# Fitting a nanobody to a greasy patch with polar edges

How does a binder cover an oily surface without stranding the charges beside it? This site on an Aphanomyces START domain-containing protein poses that problem: its helices and loops present phenylalanine, methionine and valine next to acidic and other polar groups. All structures and outcomes here are computed, not measured.

Target sequence: MATASRPDADYAAFGRESARMLMNRVSEKDTSVAWSHVKEYDGINISRGVVDDNDWNVIKAVGIVRCPARILADRLTDPKEMKTFDENTDVCNVLVDVDDRTKVLHVKAKAVFPTTARDFVVVTAKEESIESKNLTIVIASRSVKHDAAPLDPSYVRATTYLSGYVIRSTSTSACEVTMLVHMNLGGSLPSFVINMLAVDAPLHLIGKLRELYADPDSD

Starting nanobody: QLQLQESGPGLVKPSETLSLTCTVSGGSSSGSRILWGWIRQPPGKGLEWIGHIDNSGSTNYEPSLENRVTISVDTSKNQFSLKLSSVTAADTAVYYCARYDPPLFSSHRGQGTLVTVSS

Folding the sequences together gives this model.
């Protein structure tokens, strides 16, 4: 786990590493994850990844959004947009604005009654690459500690092992979005909450991206 | 605006069945999976999840209660119910109904109703 109150250069490097890790995992070059299909709905495919010696599964959701990749990435990295596209977010605070690609965020999630709400602190980083004229944008997050976000008894502090988005341009007006979540949510959670977060939340999130940001040609 | 209201007897005798109904007003979702749940809080203790039922009738119950609990839903009346059989004093609690709209993960809950198990 990364230490809090790092210099900005340390956060930027940490974020670049997170982006590389996420790209490896999405490409399935990371053989530490055993993937299985869970569900397909409305062109959104949900897979679950079992990681050796880790009780928390990785969730991967893949879907097409009819929005240019850069526009979508700008929305996904805007802290003010977070509670709009991710309706499980209650508050998103920027603790450090490191550079144009890297921020440290303190996110407070809504509770799922009767569980205690979770919060988490992450370095979020955006990286672009172009290979064979194909644009890929990676937005990756991993947890850190930060003095400006001390533990709050109103929340259970969750740990993001590795989460984010890989956005691959499929045309000038569309992209394939891969959402990946690997978190320790802490505490005891009933199995129904874990299932909702693993299946229903990612389905809804990609559906919400389509609703909010896709081509508005139809009324 | 979505509202949930628990109803049922506030006093139940030991060995009998606790029966509660939750009436939902202000919103029937036409969406994905909706979960209809019951939670309770015994005096001086934390909240305890009892179980839930989804739109297809599939149930999931707290293992320690599984053999005594039945949750059902009547979508035509926007109601769902809890039956807990063979009650003892340990089942005295404030009972809450809840509706989870998984696309939002928002929980909508009632005000709670005290059920006392006493002779």
């Amino acid at each position: 786990m990364a230490t809090a109150s790092r210099p900005d250069a340390d956060y930027a490097a940490f974020g670049r590493e997170s982006a590389r890790m996420l790209m490896n995992r999405v490409s399935e070059k990371d053989t530490s994850v055993a993937w299985s299909h869970v569900k397909e709905y409305d062109g959104i495919n949900i897979s679950r990844g079992v990681v050796d010696d880790n009780d928390w599964n990785v969730i991967k959701a893949v879907g097409i959004v009819r929005c240019p990749a850069r526009i979508l990435a700008d929305r996904l990295t805007d802290p003010k947009e977070m509670k709009t596209f991710d309706e499980n977010t209650d508050v998103c605070n920027v603790l450090v604005d490191v550079d144009d690609r890297t921020k440290v965020l303190h996110v407070k999630a809504k509770a799922v009654f009767p569980t205690t709400a979770r919060d988490f602190v992450v370095v979020t980083a955006k990286e672009e690459s172009i290979e064979s004229k194909n644009l890929t944008i990676v937005i990756a997050s991993r947890s850190v500690k930060h003095d400006a976000a001390p533990l709050d008894p109103s929340y259970v502090r969750a740990t993001t092992y590795l989460s984010g988005y890989v956005i691959r341009s499929t045309s000038t007006s569309a992209c394939e979005v891969t959402m990946l979540v690997h978190m320790n949510l802490g505490g005891s959670l009933p199995s129904f909450v874990i299932n909702m977060l693993a299946v229903d939340a990612p389905l809804h999130l990609i559906g919400k991206l389509r609703e909010l940001y896709a081509d508005p040609d139809s009324d | 605006q979505l509202q949930l209201q628990e109803s049922g007897p506030g006093l139940v005798k030991p060995s009998e069945t606790l029966s509660l109904t939750c009436t939902v007003s202000g919103g029937s979702s036409s969406g994905s999976r909706i979960l209809w749940g019951w939670i309770r809080q015994p005096p001086g203790k934390g909240l305890e999840w009892i179980g839930h039922i989804d739109n297809s009738g599939s149930t999931n119950y707290e293992p320690s209660l599984e053999n005594r609990v039945t949750i059902s839903v009547d979508t035509s009346k926007n109601q769902f119910s809890l039956k807990l059989s063979s009650v003892t004093a340990a089942d005295t609690a404030v009972y809450y109904c809840a509706r989870y709209d998984p696309p939002l993960f928002s929980s909508h809950r009632g005000q709670g109703t005290l059920v006392t198990v006493s002779s």

Numbering runs sequentially along each chain, rather than by an antibody scheme. Residues belong to the binder unless marked as the target's. At the start, the framework covers target F113 and P114, while the CDR3 loop reaches across target M196, D200 and H204.

## Round 1: N60E

Does N60E in CDR2 improve or worsen binding?

Prediction: It improves binding and becomes the running best. Both side chains hydrogen-bond to target S191, but the longer, charged glutamate may be a better acceptor. Elsewhere, S107 gains contact with target V112, and L35 leaves target M196.

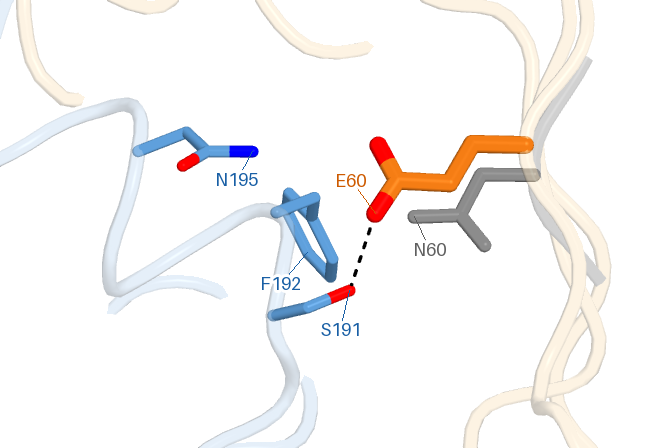
N60E beside target S191, F192 and N195, with the old side chain gray, the new one orange and the target blue. These views use one predicted model apiece and draw its polar contacts as dashes; a bond that most other predictions lack is treated as absent in the text.

## Round 2: E60H

Does E60H cost us any binding?

Prediction: Yes, binding weakens, so E60 stays. The bond to target S191 disappears, the pose shifts, and P102 leaves target M196 and D200. The stiffer ring may be unable to line up with the serine.

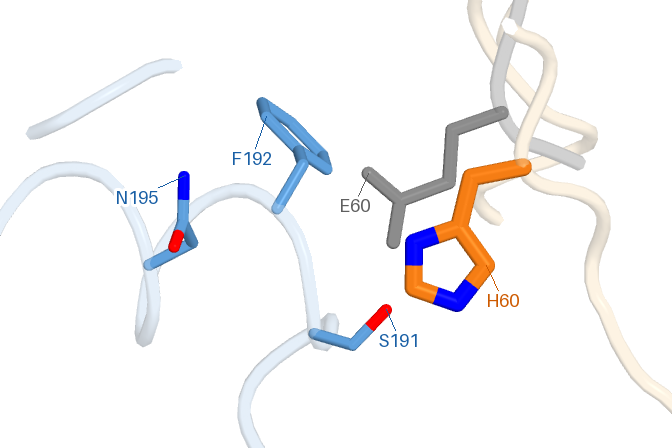
E60H beside target S191, F192 and N195.

## Round 3: P102V and P103A

Do P102V and P103A in CDR3 reduce affinity?

Prediction: No, they raise it, and both carry forward. V102 keeps target D200 but loses target M196, while A103 still meets target H204. E60 loses its hydrogen bond. Removing two prolines may relax the loop, though neither substitution can be credited alone.

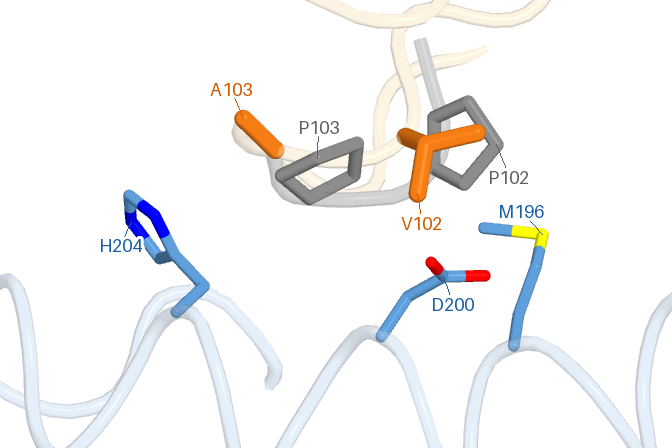
P102V and P103A with target M196, D200 and H204.

## Round 4: F105L

Is binding better or worse with F105L in CDR3?

Prediction: Far worse, so F105 stays. Its ring lies against target E87, N88, M196 and A201, whereas the leucine variant cannot be placed reliably. Hydrophobicity alone seems insufficient without the broad aromatic face.

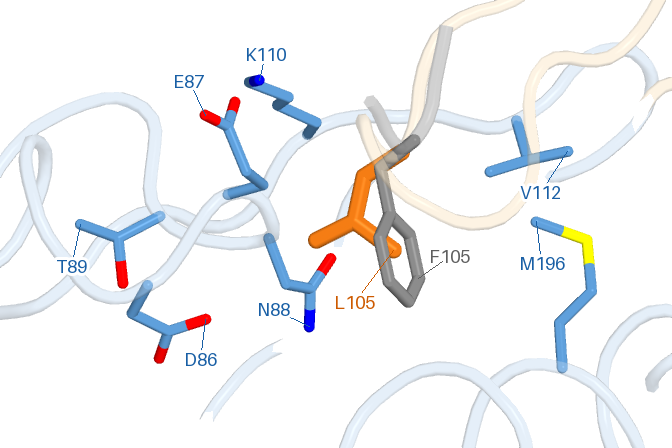
F105L, laid onto the earlier pose, with target D86, E87, N88, T89, K110, V112 and M196.

## Round 5: E60D

Is there a binding cost to E60D?

Prediction: No, binding holds about level, and the running best keeps E60. Neither acid contacts the target steadily in this background, which may be why shortening the side chain matters little.

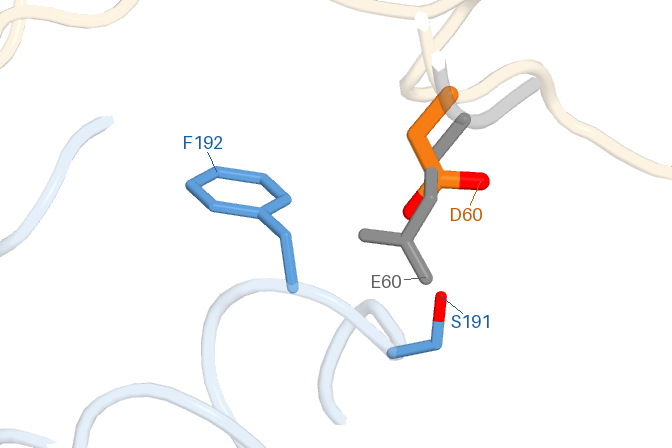
E60D near target S191 and F192.

## Round 6: V102A

Does V102A lower affinity?

Prediction: No, it raises it, and A102 joins the running best. Alanine touches target M196 as well as D200, and E60 regains its bond to target S191. F105 trades target E87 and A201 for K110 and A111. A smaller side chain plausibly lets the loop settle closer.

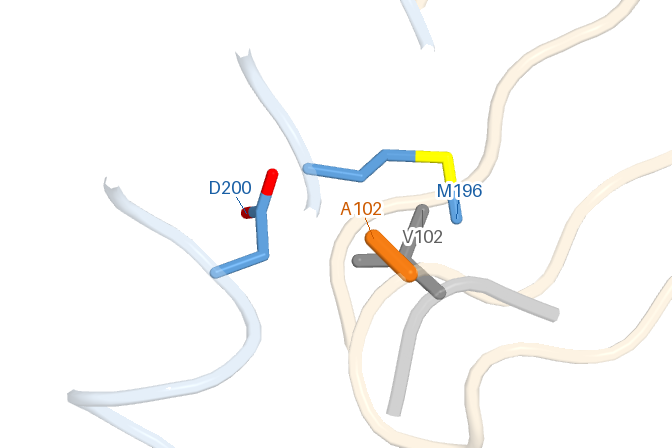
V102A against target M196 and D200.

## Round 7: R33N and F105D

Do R33N in CDR1 and F105D together help or hurt binding?

Prediction: They hurt it greatly, and neither is kept. Beforehand, R33 forms a salt bridge with target D200, and F105 covers a largely nonpolar patch. Afterward, no dependable pose emerges. Losing a charge pair and burying an acid could both contribute.

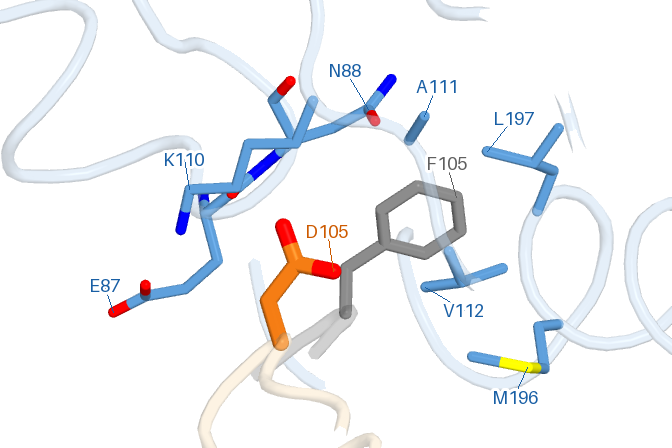
F105D, laid onto the earlier pose, with target E87, N88, K110, A111, V112, M196 and L197.

## Round 8: L104N

Do we give up any binding with L104N in CDR3?

Prediction: Yes, a great deal, so L104 stays. Leucine only grazes target E87 and K110, and asparagine makes no lasting contact. The backbone of A103 also loses its hydrogen bond to target H204. These modest changes hardly explain so large a drop.

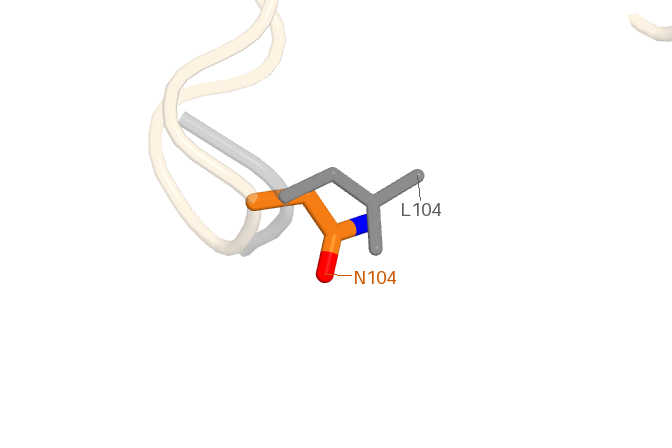
L104N, with the old binder laid onto the new pose and no target residue close enough to draw.

## Round 9: D101L

Does D101L in CDR3 weaken affinity?

Prediction: Yes, it does, so D101 remains. Aspartate merely brushes target M196, and leucine finds no steady partner. F105 shifts its contacts and A103 loses its bond to target H204, suggesting that aspartate helps shape the loop.

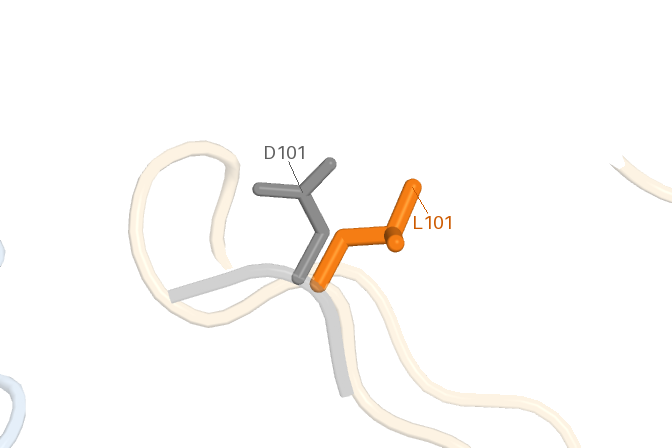
D101L, with no target residue near enough to show.

## Round 10: A103G

Does A103G strengthen or weaken binding?

Prediction: It strengthens binding and carries forward. Alanine's packing and backbone bond with target H204 give way to glancing contacts with target E87, D200 and H204. Meanwhile, F105 gains target V193. Glycine's flexibility may seat that ring better, outweighing the lost bond.

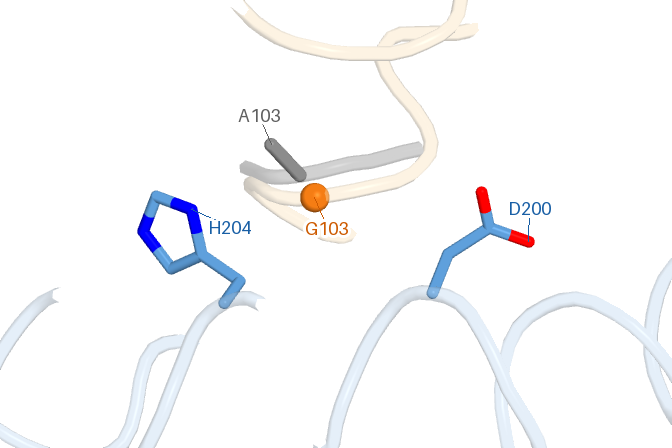
A103G near target D200 and H204.

## Round 11: Y100L

Does Y100L in CDR3 sacrifice any binding?

Prediction: Yes, the loss is large, and Y100 stays. Leucine still touches target F113 and F192 but misses target V112. Lacking a hydroxyl, it also cannot replace tyrosine's hydrogen bond to the target F113 backbone. Both losses probably matter.

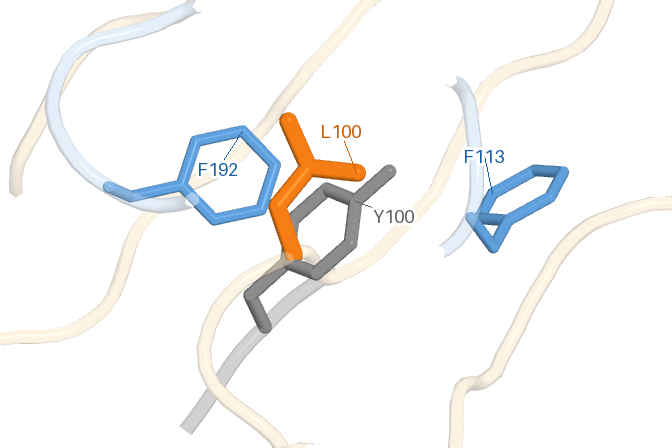
Y100L with target F113 and F192, the old binder laid onto the new pose.

## Round 12: R33H

Does R33H reduce affinity?

Prediction: Yes, sharply, so R33 is retained. The salt bridge to target D200 vanishes, and L35 slips off target F192. Histidine is probably too short and too seldom charged to stand in for arginine.

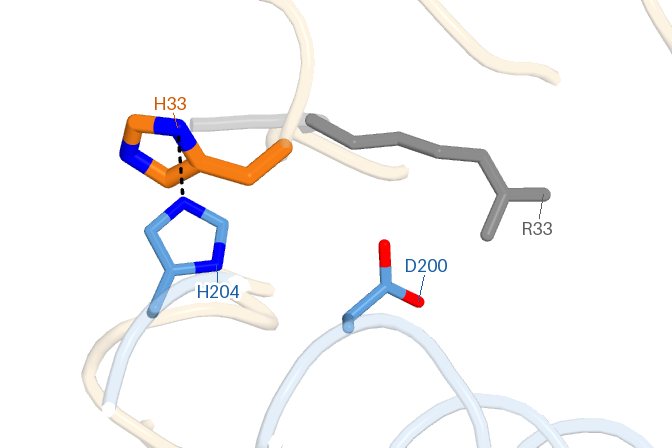
R33H near target D200 and H204.

## Round 13: L35G

Does binding improve or worsen with L35G in CDR1?

Prediction: It worsens greatly, so L35 stays. Leucine rests against target F192, while glycine has no side chain to offer. G103 gains a backbone bond to target H204, but that apparently cannot repay the packing lost here and at L104 and F105.

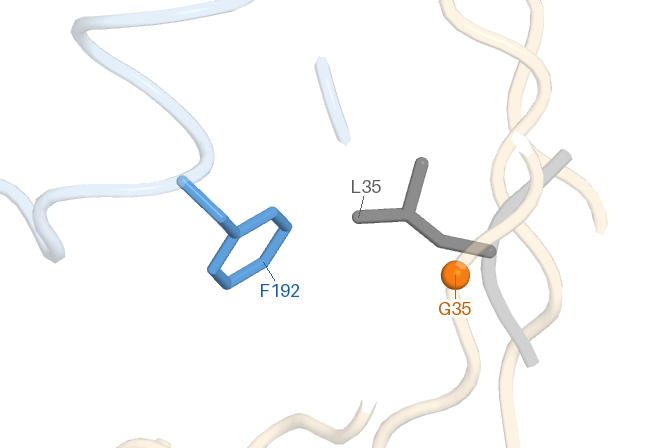
L35G beside target F192.

## Round 14: A102K

Does A102K cost us anything in binding?

Prediction: Yes, the cost is heavy, and A102 remains. Alanine fits against target M196 and D200, but the lysine variant has no trustworthy pose. Although lysine could in principle pair with that acid, there is probably too little room.

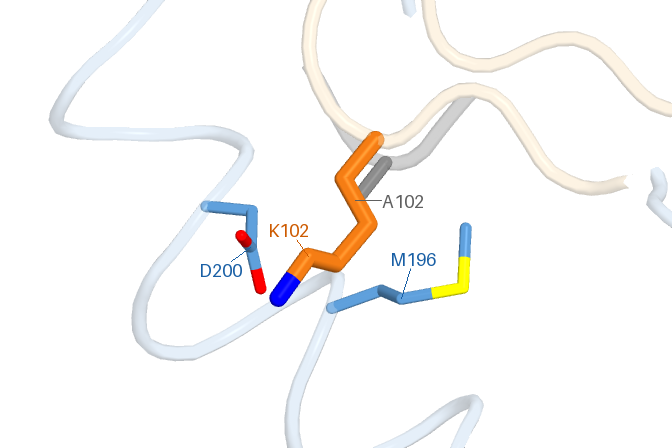
A102K, laid onto the earlier pose, with target M196 and D200.

## Round 15: E60N and F105A

Does affinity fall with E60N and F105A together?

Prediction: Yes, steeply, and both are dropped. In the running best, E60 bonds to target S191 and F105 spans loop and helix surfaces; the variant's placement is uncertain. Round 4 makes the missing ring the likelier cause, but this pair does not separate the effects.

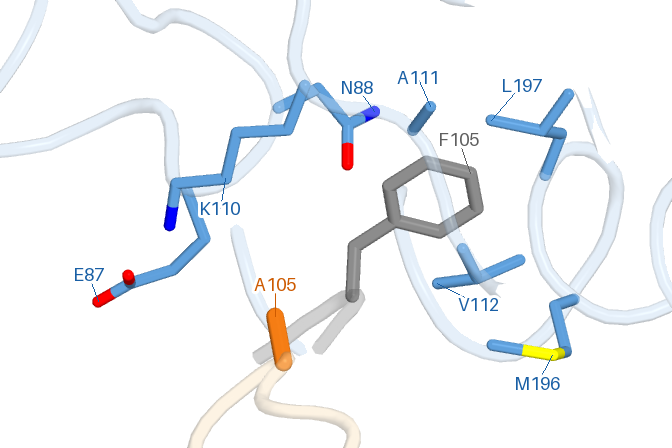
F105A, laid onto the earlier pose, with target E87, N88, K110, A111, V112, M196 and L197.

## Round 16: A102I

Does A102I help or harm binding?

Prediction: It harms binding severely, so A102 stays. Isoleucine still touches target M196 and D200, but L35 loses target F192, L104 loses target E87, and F105 rearranges its contacts. The extra bulk seems to displace other parts of the interface.

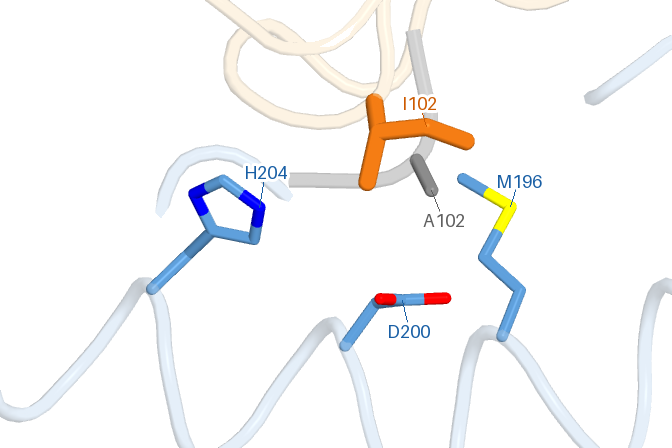
A102I with target M196, D200 and H204.

## What this target wants

The overall best design carries N60E, P102A and P103G, and is predicted to bind far better than the start.

Final sequence: QLQLQESGPGLVKPSETLSLTCTVSGGSSSGSRILWGWIRQPPGKGLEWIGHIDNSGSTEYEPSLENRVTISVDTSKNQFSLKLSSVTAADTAVYYCARYDAGLFSSHRGQGTLVTVSS

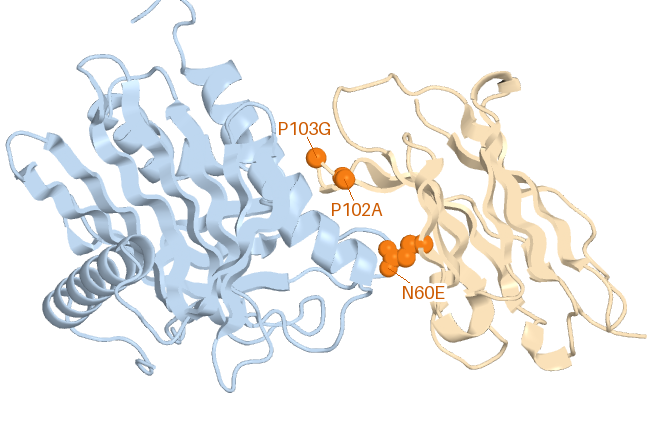
The final complex, with the target pale blue, the binder pale orange and side chains that differ from the start as orange spheres.

The predictions favor two aromatic anchors. Y100 packs among target V112, F113 and F192 while hydrogen-bonding to the backbone, and F105 bridges the target's loops and its helical V193, M196 and L197. L35 adds nonpolar cover on target F192, as does W49, while I39 and L47 cover target F113 and P114, though these three framework residues go untested.

At the polar edges, the predictions favor arginine at 33 for target D200 and glutamate at 60 for target S191, with aspartate comparable in the one background tried. Within CDR3, they prefer small residues at 102 and 103, flanked by D101 and L104, which matter more than their sparse contacts suggest. They argue against shrinking the aromatic anchors or L35, breaking the salt bridge, placing histidine at 60, or crowding position 102.